User: A phenylalanine on my target, the FAD:protein FMN transferase from Micromonospora, lies against two hydrophobic side chains from a nanobody's CDR3. How do substitutions across this interface fare?

Target sequence: MATTTEPGRRAWVEQVMGLPVSVHLRGPGVRDAAVAARVGAFFAELRAADDTFSTYRPDSVLGRLDGRSPDPATAEPAVREVVELCERARLRTDGRFDARRLPLPRGGVGFDPSGLVKGWAVARAARWLTDLPDHDVCLNAGGDVLLRAAPDRPAWRVGVEDPQRPGHLLDVLERASGAVATSGT

Starting nanobody: QVQLAESGGGLVQAGGSLRLSCAASGRWAYMYDGGWFRQAPGKERDFVAGIKILKGYRYYADSVKGRFTITRDNYKNTLYLQMDSLKPEDTAVYYCKGYDHQYQREFRLPVWGQGTLVTVSS

Predicted structure:
């Protein structure tokens, strides 16, 4: 739930795809319905990815396949894209990444693209936020951080968590823009 | 190289308890997400329990709900499986699953430990 004591700032936090996901915006009219609608669309896209690709839920698109690989002839476009990206990752890693026959959380062995889907979904959904030209953006999806700040505004302050001591910070970065992966860099 | 080391297996009577540990080591070896799987002889590796970076997201196979608890010690980079009320049907080699994060945001490589044997006698 967003609250601010200064004009032009607002934050949203949701838990989706097994991740804590936050969006912080700074800019004019941050309480306008149009801005809230874009943030809503961002989160809706993440929820749609979970509805499609969750291997834990029986009612997701993949859950209903019960481990079978998606049929390219009938799969929806997002599923086809993820299947293609998984194949590219398999080739690039010489088979070390291979989504085709993994032990599934709901039992059996089958298609599980979850090692790729989180990054893919966040990158796709982030486009809803990057079309806000007058707003600075700090998106944090489970430690994957996307930053944008106008040159004449304060940089974002992003904590870098100690990977050996979660909850403890090694450093605080001040970045105007860019992407930071705090979960392993 | 990311390496996972399971320990804590052994022989126990039905109704007893064991605690399995999985310590992750190596560059890029972060146990934010992870899980436990098990494999009885001649069978596929089956899911037992999973944990996600968000503390409230823990998952269990129906056959172990209420008896097993997955936890994570972030300081030790170690995943645990507390197994209570053990049954002969729980006899299996238990494998820890984690991830190698060398490809960062693009994708993560699943990594398995060598396994630890749990035998539950009648």
């Amino acid at each position: 739930m967003a609250t601010t004591t200064e004009p032009g700032r607002r934050a949203w936090v949701e838990q989706v795809m097994g991740l804590p996901v936050s969006v912080h915006l700074r800019g004019p009219g941050v309480r306008d319905a149009a801005v809230a609608a874009r943030v809503g669309a961002f989160f809706a896209e993440l929820r749609a990815a979970d509805d499609t690709f969750s291997t834990y839920r029986p009612d997701s698109v993949l859950g209903r396949l019960d481990g079978r690989s998606p049929d390219p002839a009938t799969a929806e476009p997002a599923v086809r894209e993820v299947v293609e990206l998984c194949e590219r990752a398999r080739l690039r890693t010489d088979g070390r990444f291979d989504a085709r026959r993994l032990p599934l959380p709901r039992g059996g062995v089958g298609f599980d693209p979850s090692g790729l889907v989180k990054g893919w979904a966040v990158a796709r959904a982030a486009r809803w936020l990057t079309d806000l030209p007058d707003h600075d953006v700090c998106l944090n999806a489970g430690g994957d951080v996307l930053l944008r700040a106008a040159p004449d505004r304060p940089a974002w302050r992003v904590g870098v968590e100690d990977p050996q001591r979660p909850g403890h910070l090694l450093d605080v970065l001040e970045r105007a823009s860019g992407a930071v992966a705090t979960s392993g860099t | 190289q990311v390496q996972l080391a399971e320990s804590g297996g052994g022989l126990v009577q039905a109704g007893g308890s064991l605690r399995l540990s999985c310590a992750a080591s190596g560059r890029w070896a972060y146990m934010y997400d992870g899980g436990w799987f098990r494999q009885a002889p001649g069978k596929e590796r089956d899911f037992v329990a999973g944990i996600k970076i968000l503390k409230g997201y823990r998952y269990y196979a129906d056959s172990v709900k209420g008896r097993f608890t997955i936890t994570r010690d972030n300081y030790k980079n170690t995943l645990y499986l507390q197994m209570d009320s053990l049954k002969p049907e729980d006899t299996a080699v238990y494998y820890c699953k984690g991830y190698d994060h060398q490809y960062q945001r693009e994708f993560r490589l699943p990594v398995w430990g060598q396994g630890t044997l749990v035998t539950v006698s009648s």

Reply: All structures and binding effects here are inferred by computation, not observed. Each variant is compared with the reference, the best design so far. Numbering runs sequentially along each chain and follows no antibody scheme.

User: What does G56Q do? The binder's Gly56, in CDR2, has no steady contact with the target.

Reply: The calculation strongly favors it. Gln56 hydrogen bonds to target Gln15, probably because it offers a polar group where glycine has no side chain. Binder Leu54 and Arg108 also gain hydrogen bonds to the target backbone. This variant becomes the reference.

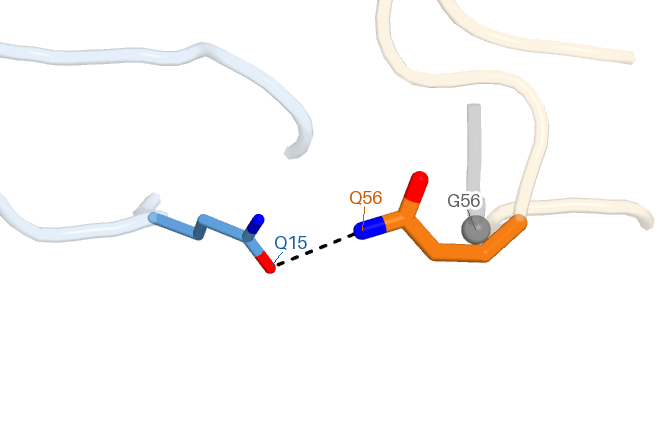
G56Q beside target Gln15, with the old residue gray, the new one orange and the target blue. Each close-up shows one of several predicted models, with close polar atoms joined by dashes; a bond that most other predictions lack is treated as absent in the text.

User: And Y103D? In CDR3, Tyr103 rests against target Arg92 and Thr93 and hydrogen bonds to Arg96.

Reply: It is strongly disfavored, and no reliable binding pose emerges. Aspartate might seem suited to two arginines, but it is probably too short to replace the ring's packing or reach as far as the hydroxyl.

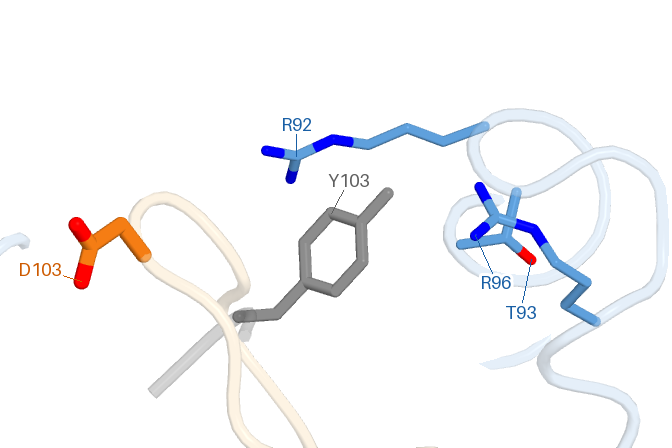
Y103D laid onto the reference pose, with target Arg92, Thr93 and Arg96.

User: What about L54I? Leu54 in CDR2 touches target Gln15, Gly18, Leu19 and Pro20, and shares a backbone hydrogen bond with Gly18.

Reply: This one is disfavored. Isoleucine keeps those contacts, but the hydrogen bonds from binder Gln56 to target Gln15 and from binder Arg108 to target Ser114 disappear. Branching closer to the backbone may shift how the binder sits.

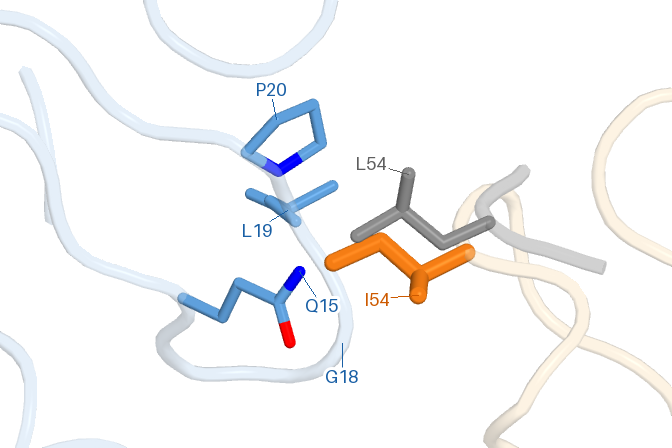
L54I with target Gln15, Gly18, Leu19 and Pro20.

User: In the same loop, Lys52 lies against target Gly18 and Tyr56. How does K52I fare?

Reply: The calculation strongly disfavors it and cannot place the binder with confidence. Lysine's flexible chain may lie along the tyrosine while keeping its charge in water, which a short, branched isoleucine cannot imitate.

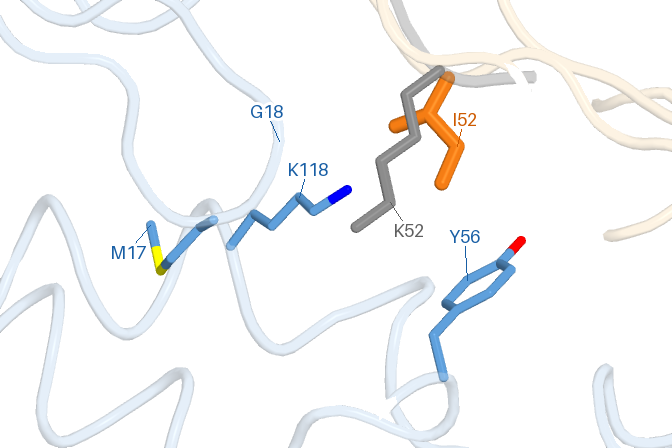
K52I with target Met17, Gly18, Tyr56 and Lys118.

User: What happens with R108N? Arg108 in CDR3 hydrogen bonds to the backbone of target Ser114, and meets Gly115 through both packing and a backbone hydrogen bond.

Reply: It is favored and joins G56Q in the reference. Asn108 keeps only the backbone bond to Gly115, so added contacts do not explain the gain. In the starting design Arg108 sits near target Lys118, and a neutral residue may relieve repulsion between those positive charges.

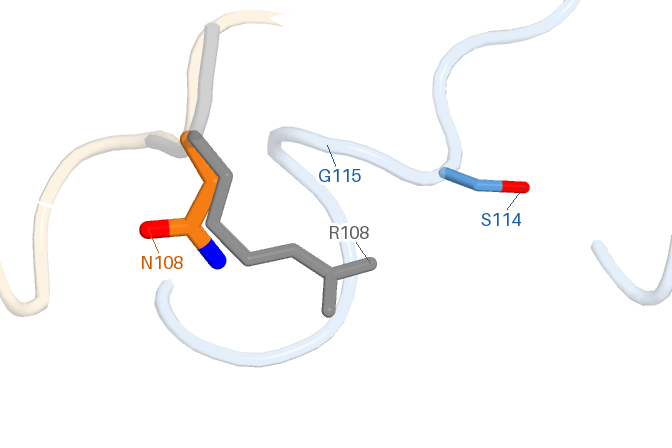
R108N with target Ser114 and Gly115.

User: Its neighbour Phe107 nestles among target Ala89, Thr93, Phe97 and Leu116. What does F107N do?

Reply: The variant is strongly disfavored, with no dependable pose. A small polar amide is probably a poor filling for this largely nonpolar pocket.

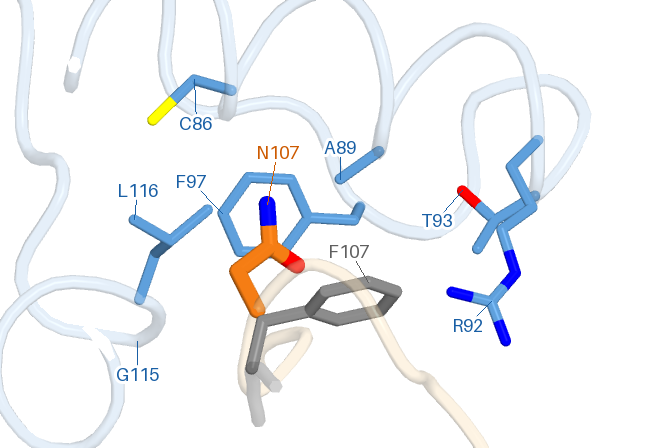
F107N laid onto the reference pose, with target residues including Ala89, Thr93, Phe97 and Leu116.

User: And Y59R, where the binder's Tyr59 in CDR2 leans on target Tyr56?

Reply: The calculation disfavors it by a wide margin, leaving the binder's placement uncertain. Arginine may lose the fit between the two rings, and it adds a positive charge where binder Lys52 already meets the same tyrosine.

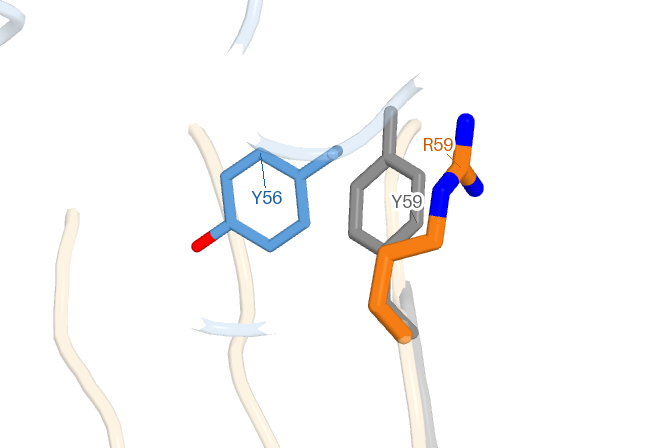
Y59R with target Tyr56.

User: What about Y103F? It removes the hydroxyl from the binder tyrosine that contacts target Arg92, Thr93 and Arg96.

Reply: It is strongly disfavored, and no trustworthy pose results. Taken with Y103D, this suggests that the position needs both ring and hydroxyl. The hydrogen bond to Arg96 is a plausible reason, although it does not appear in every model containing Tyr103.

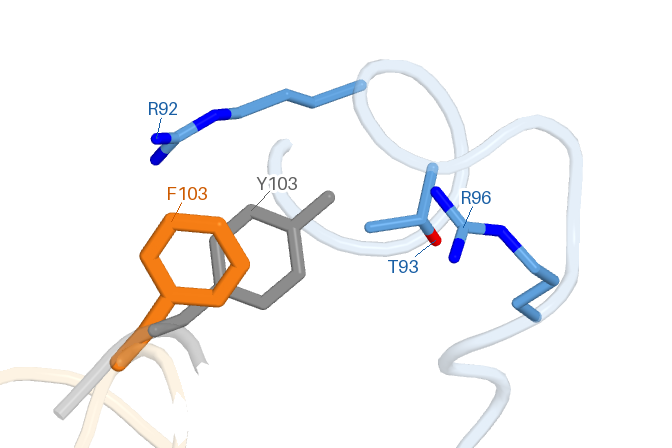
Y103F laid onto the reference pose, with target Arg92, Thr93 and Arg96.

User: How does L54F do, putting a ring where the binder's leucine meets target Gln15, Gly18, Leu19 and Pro20?

Reply: The calculation strongly disfavors it. Phe54 still touches Gln15 and Pro20 but loses Leu19 and Gly18, backbone bond included. The ring seems too bulky to let the loop settle, and new contacts elsewhere with target Pro163 and Pro166 do not compensate.

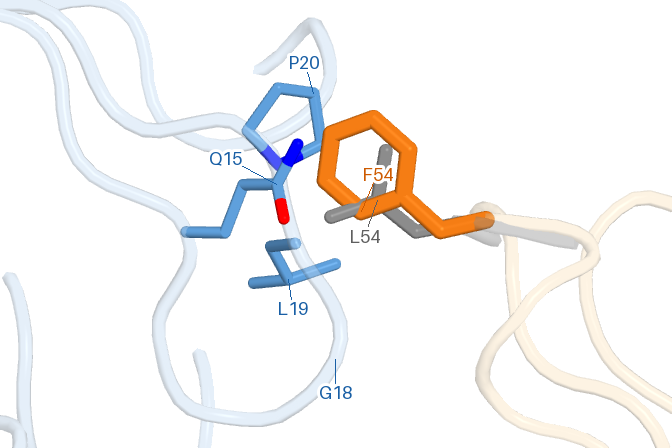
L54F with target Gln15, Gly18, Leu19 and Pro20.

User: And L54Q, placing an amide against those same target residues?

Reply: That is also strongly disfavored. Gln54 retains all of leucine's contacts, and binder Tyr57 gains one with target Gln15, so the contacts alone do not account for it. The likely cost is burying a polar group without giving it a partner.

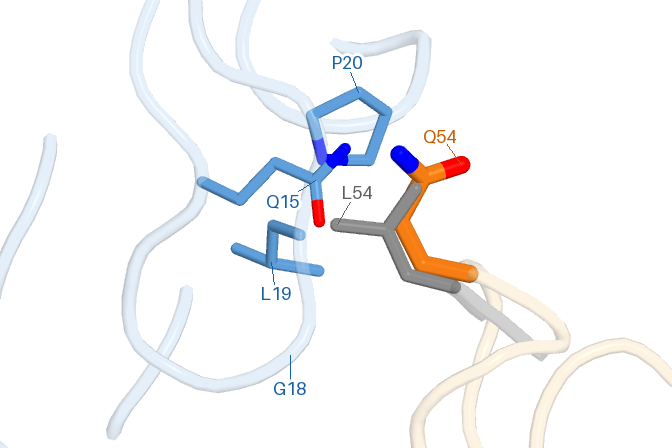
L54Q with target Gln15, Gly18, Leu19 and Pro20.

User: F107W enlarges the binder's ring that sits against target Ala89, Thr93, Phe97 and Leu116. What follows?

Reply: It is heavily disfavored, and the model finds no convincing arrangement of the complex. Tryptophan remains aromatic but may be too large for the pocket.

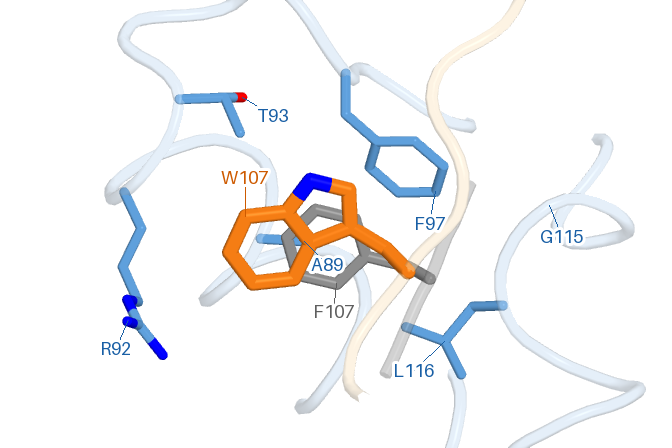
F107W with target residues including Ala89, Thr93, Phe97 and Leu116.

User: What about Y30G in CDR1? Tyr30 only grazes target Ser183 and Thr185.

Reply: The calculation is essentially indifferent, so the reference keeps Tyr30. Gly30 makes no steady contact. Among other shifts, binder Tyr57 gains a hydrogen bond to target Gln15, while binder Lys97 loses a salt bridge to target Asp112. The ring at position 30 apparently contributes little.

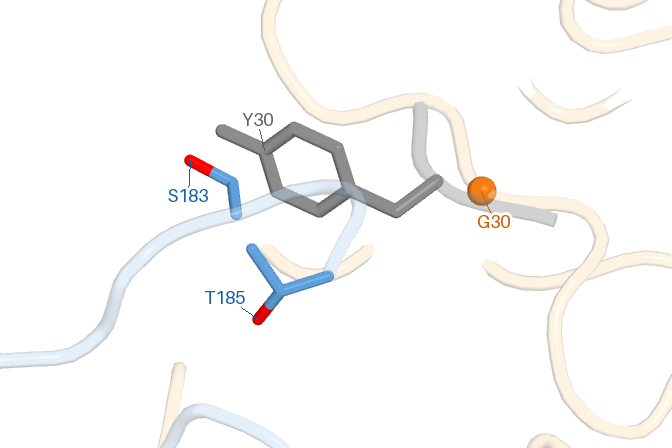
Y30G with target Ser183 and Thr185.

User: How does F107L fare, replacing the binder's ring among target Ala89, Thr93, Phe97 and Leu116 with an aliphatic chain?

Reply: It is strongly disfavored and yields no reliable pose. Alongside the asparagine and tryptophan results, this suggests that the pocket needs phenylalanine's size and flat shape as well as its hydrophobicity.

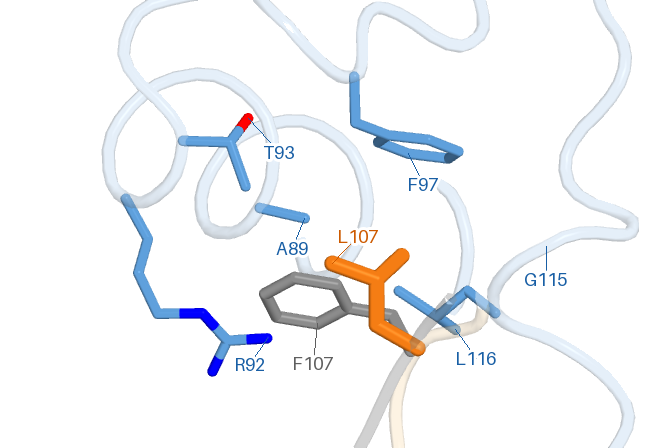
F107L with target residues including Ala89, Thr93, Phe97 and Leu116.

User: And L54Y, at the binder leucine touching target Gln15, Gly18, Leu19 and Pro20?

Reply: The calculation strongly disfavors it, and the pose becomes uncertain. Tyrosine probably combines the excess bulk of phenylalanine with a polar group that is hard to accommodate.

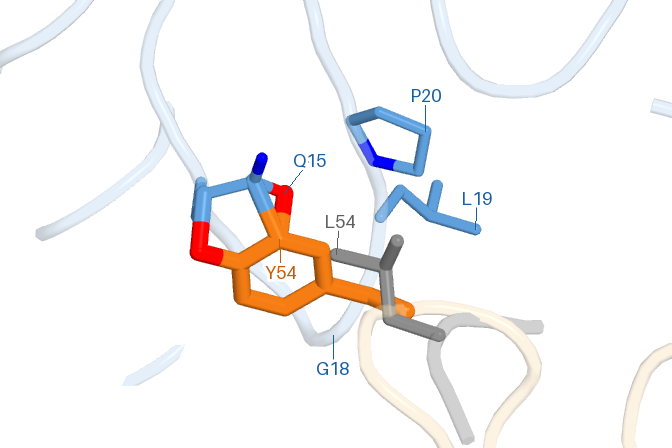
L54Y with target Gln15, Gly18, Leu19 and Pro20.

User: What does I53Q do? Ile53 in CDR2 sits against target Leu19 and Gly142.

Reply: It is favored and enters the reference. Gln53 keeps both contacts and adds a hydrogen bond to the backbone of Gly142. Unlike glutamine at position 54, this amide finds a partner, which may explain the difference. Elsewhere, binder Tyr57 gains a hydrogen bond to target Gln15, and packing is gained at target Pro163 and Pro166 but lost at Gln164.

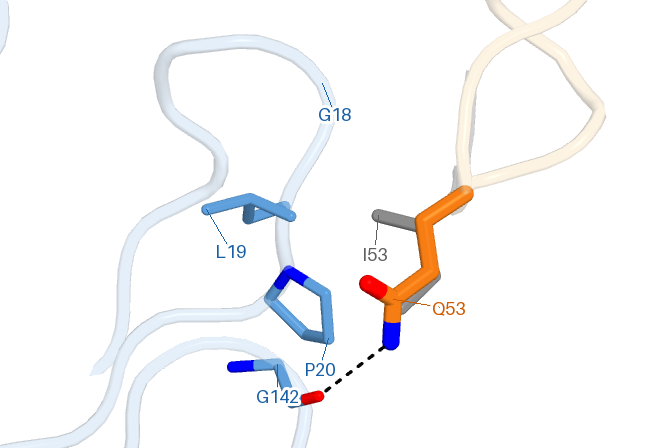
I53Q with target Gly18, Leu19, Pro20 and Gly142.

User: Which design comes out best overall?

Reply: The one carrying G56Q, R108N and I53Q, which the calculation strongly favors over the start and models with a confident interface.

Final sequence: QVQLAESGGGLVQAGGSLRLSCAASGRWAYMYDGGWFRQAPGKERDFVAGIKQLKQYRYYADSVKGRFTITRDNYKNTLYLQMDSLKPEDTAVYYCKGYDHQYQREFNLPVWGQGTLVTVSS

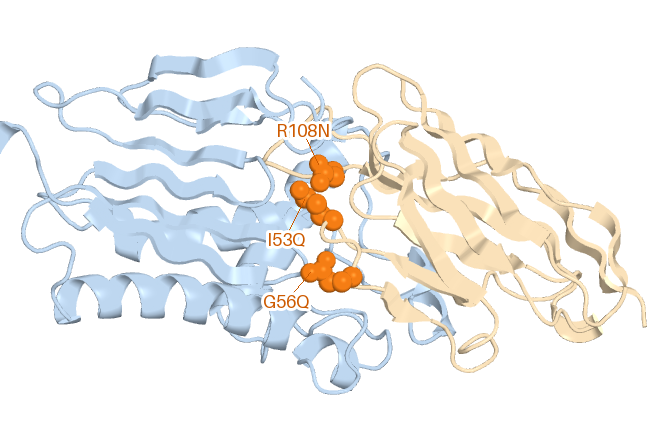
The final complex, with the target pale blue, the binder pale orange and the substituted side chains as orange spheres.

User: So what does this target want from a binder?

Reply: The predictions favor an interface carried by CDR3 and CDR2. In CDR3, they prefer phenylalanine at 107 for the pocket beside target Phe97, and tyrosine at 103 against target Arg92 and Thr93. At 108, near target Lys118, they prefer neutral asparagine to arginine, with the backbone bond to target Gly115 preserved.

In CDR2, they favor leucine's shape and nonpolar character at 54, with Lys52 and Tyr59 against target Tyr56. Glutamine suits binder positions 53 and 56, where it can hydrogen bond to target Gly142 and Gln15 respectively. The side chain at binder position 30 appears dispensable.

For predicted affinity, avoid resizing or adding polarity to the binder's Leu54 and Phe107, removing the hydroxyl of Tyr103, or trading Lys52 for isoleucine or Tyr59 for arginine. Even conservative substitutions are disfavored at closely fitted positions, while amides are favored where they appear to gain a hydrogen bond or relieve a charge conflict.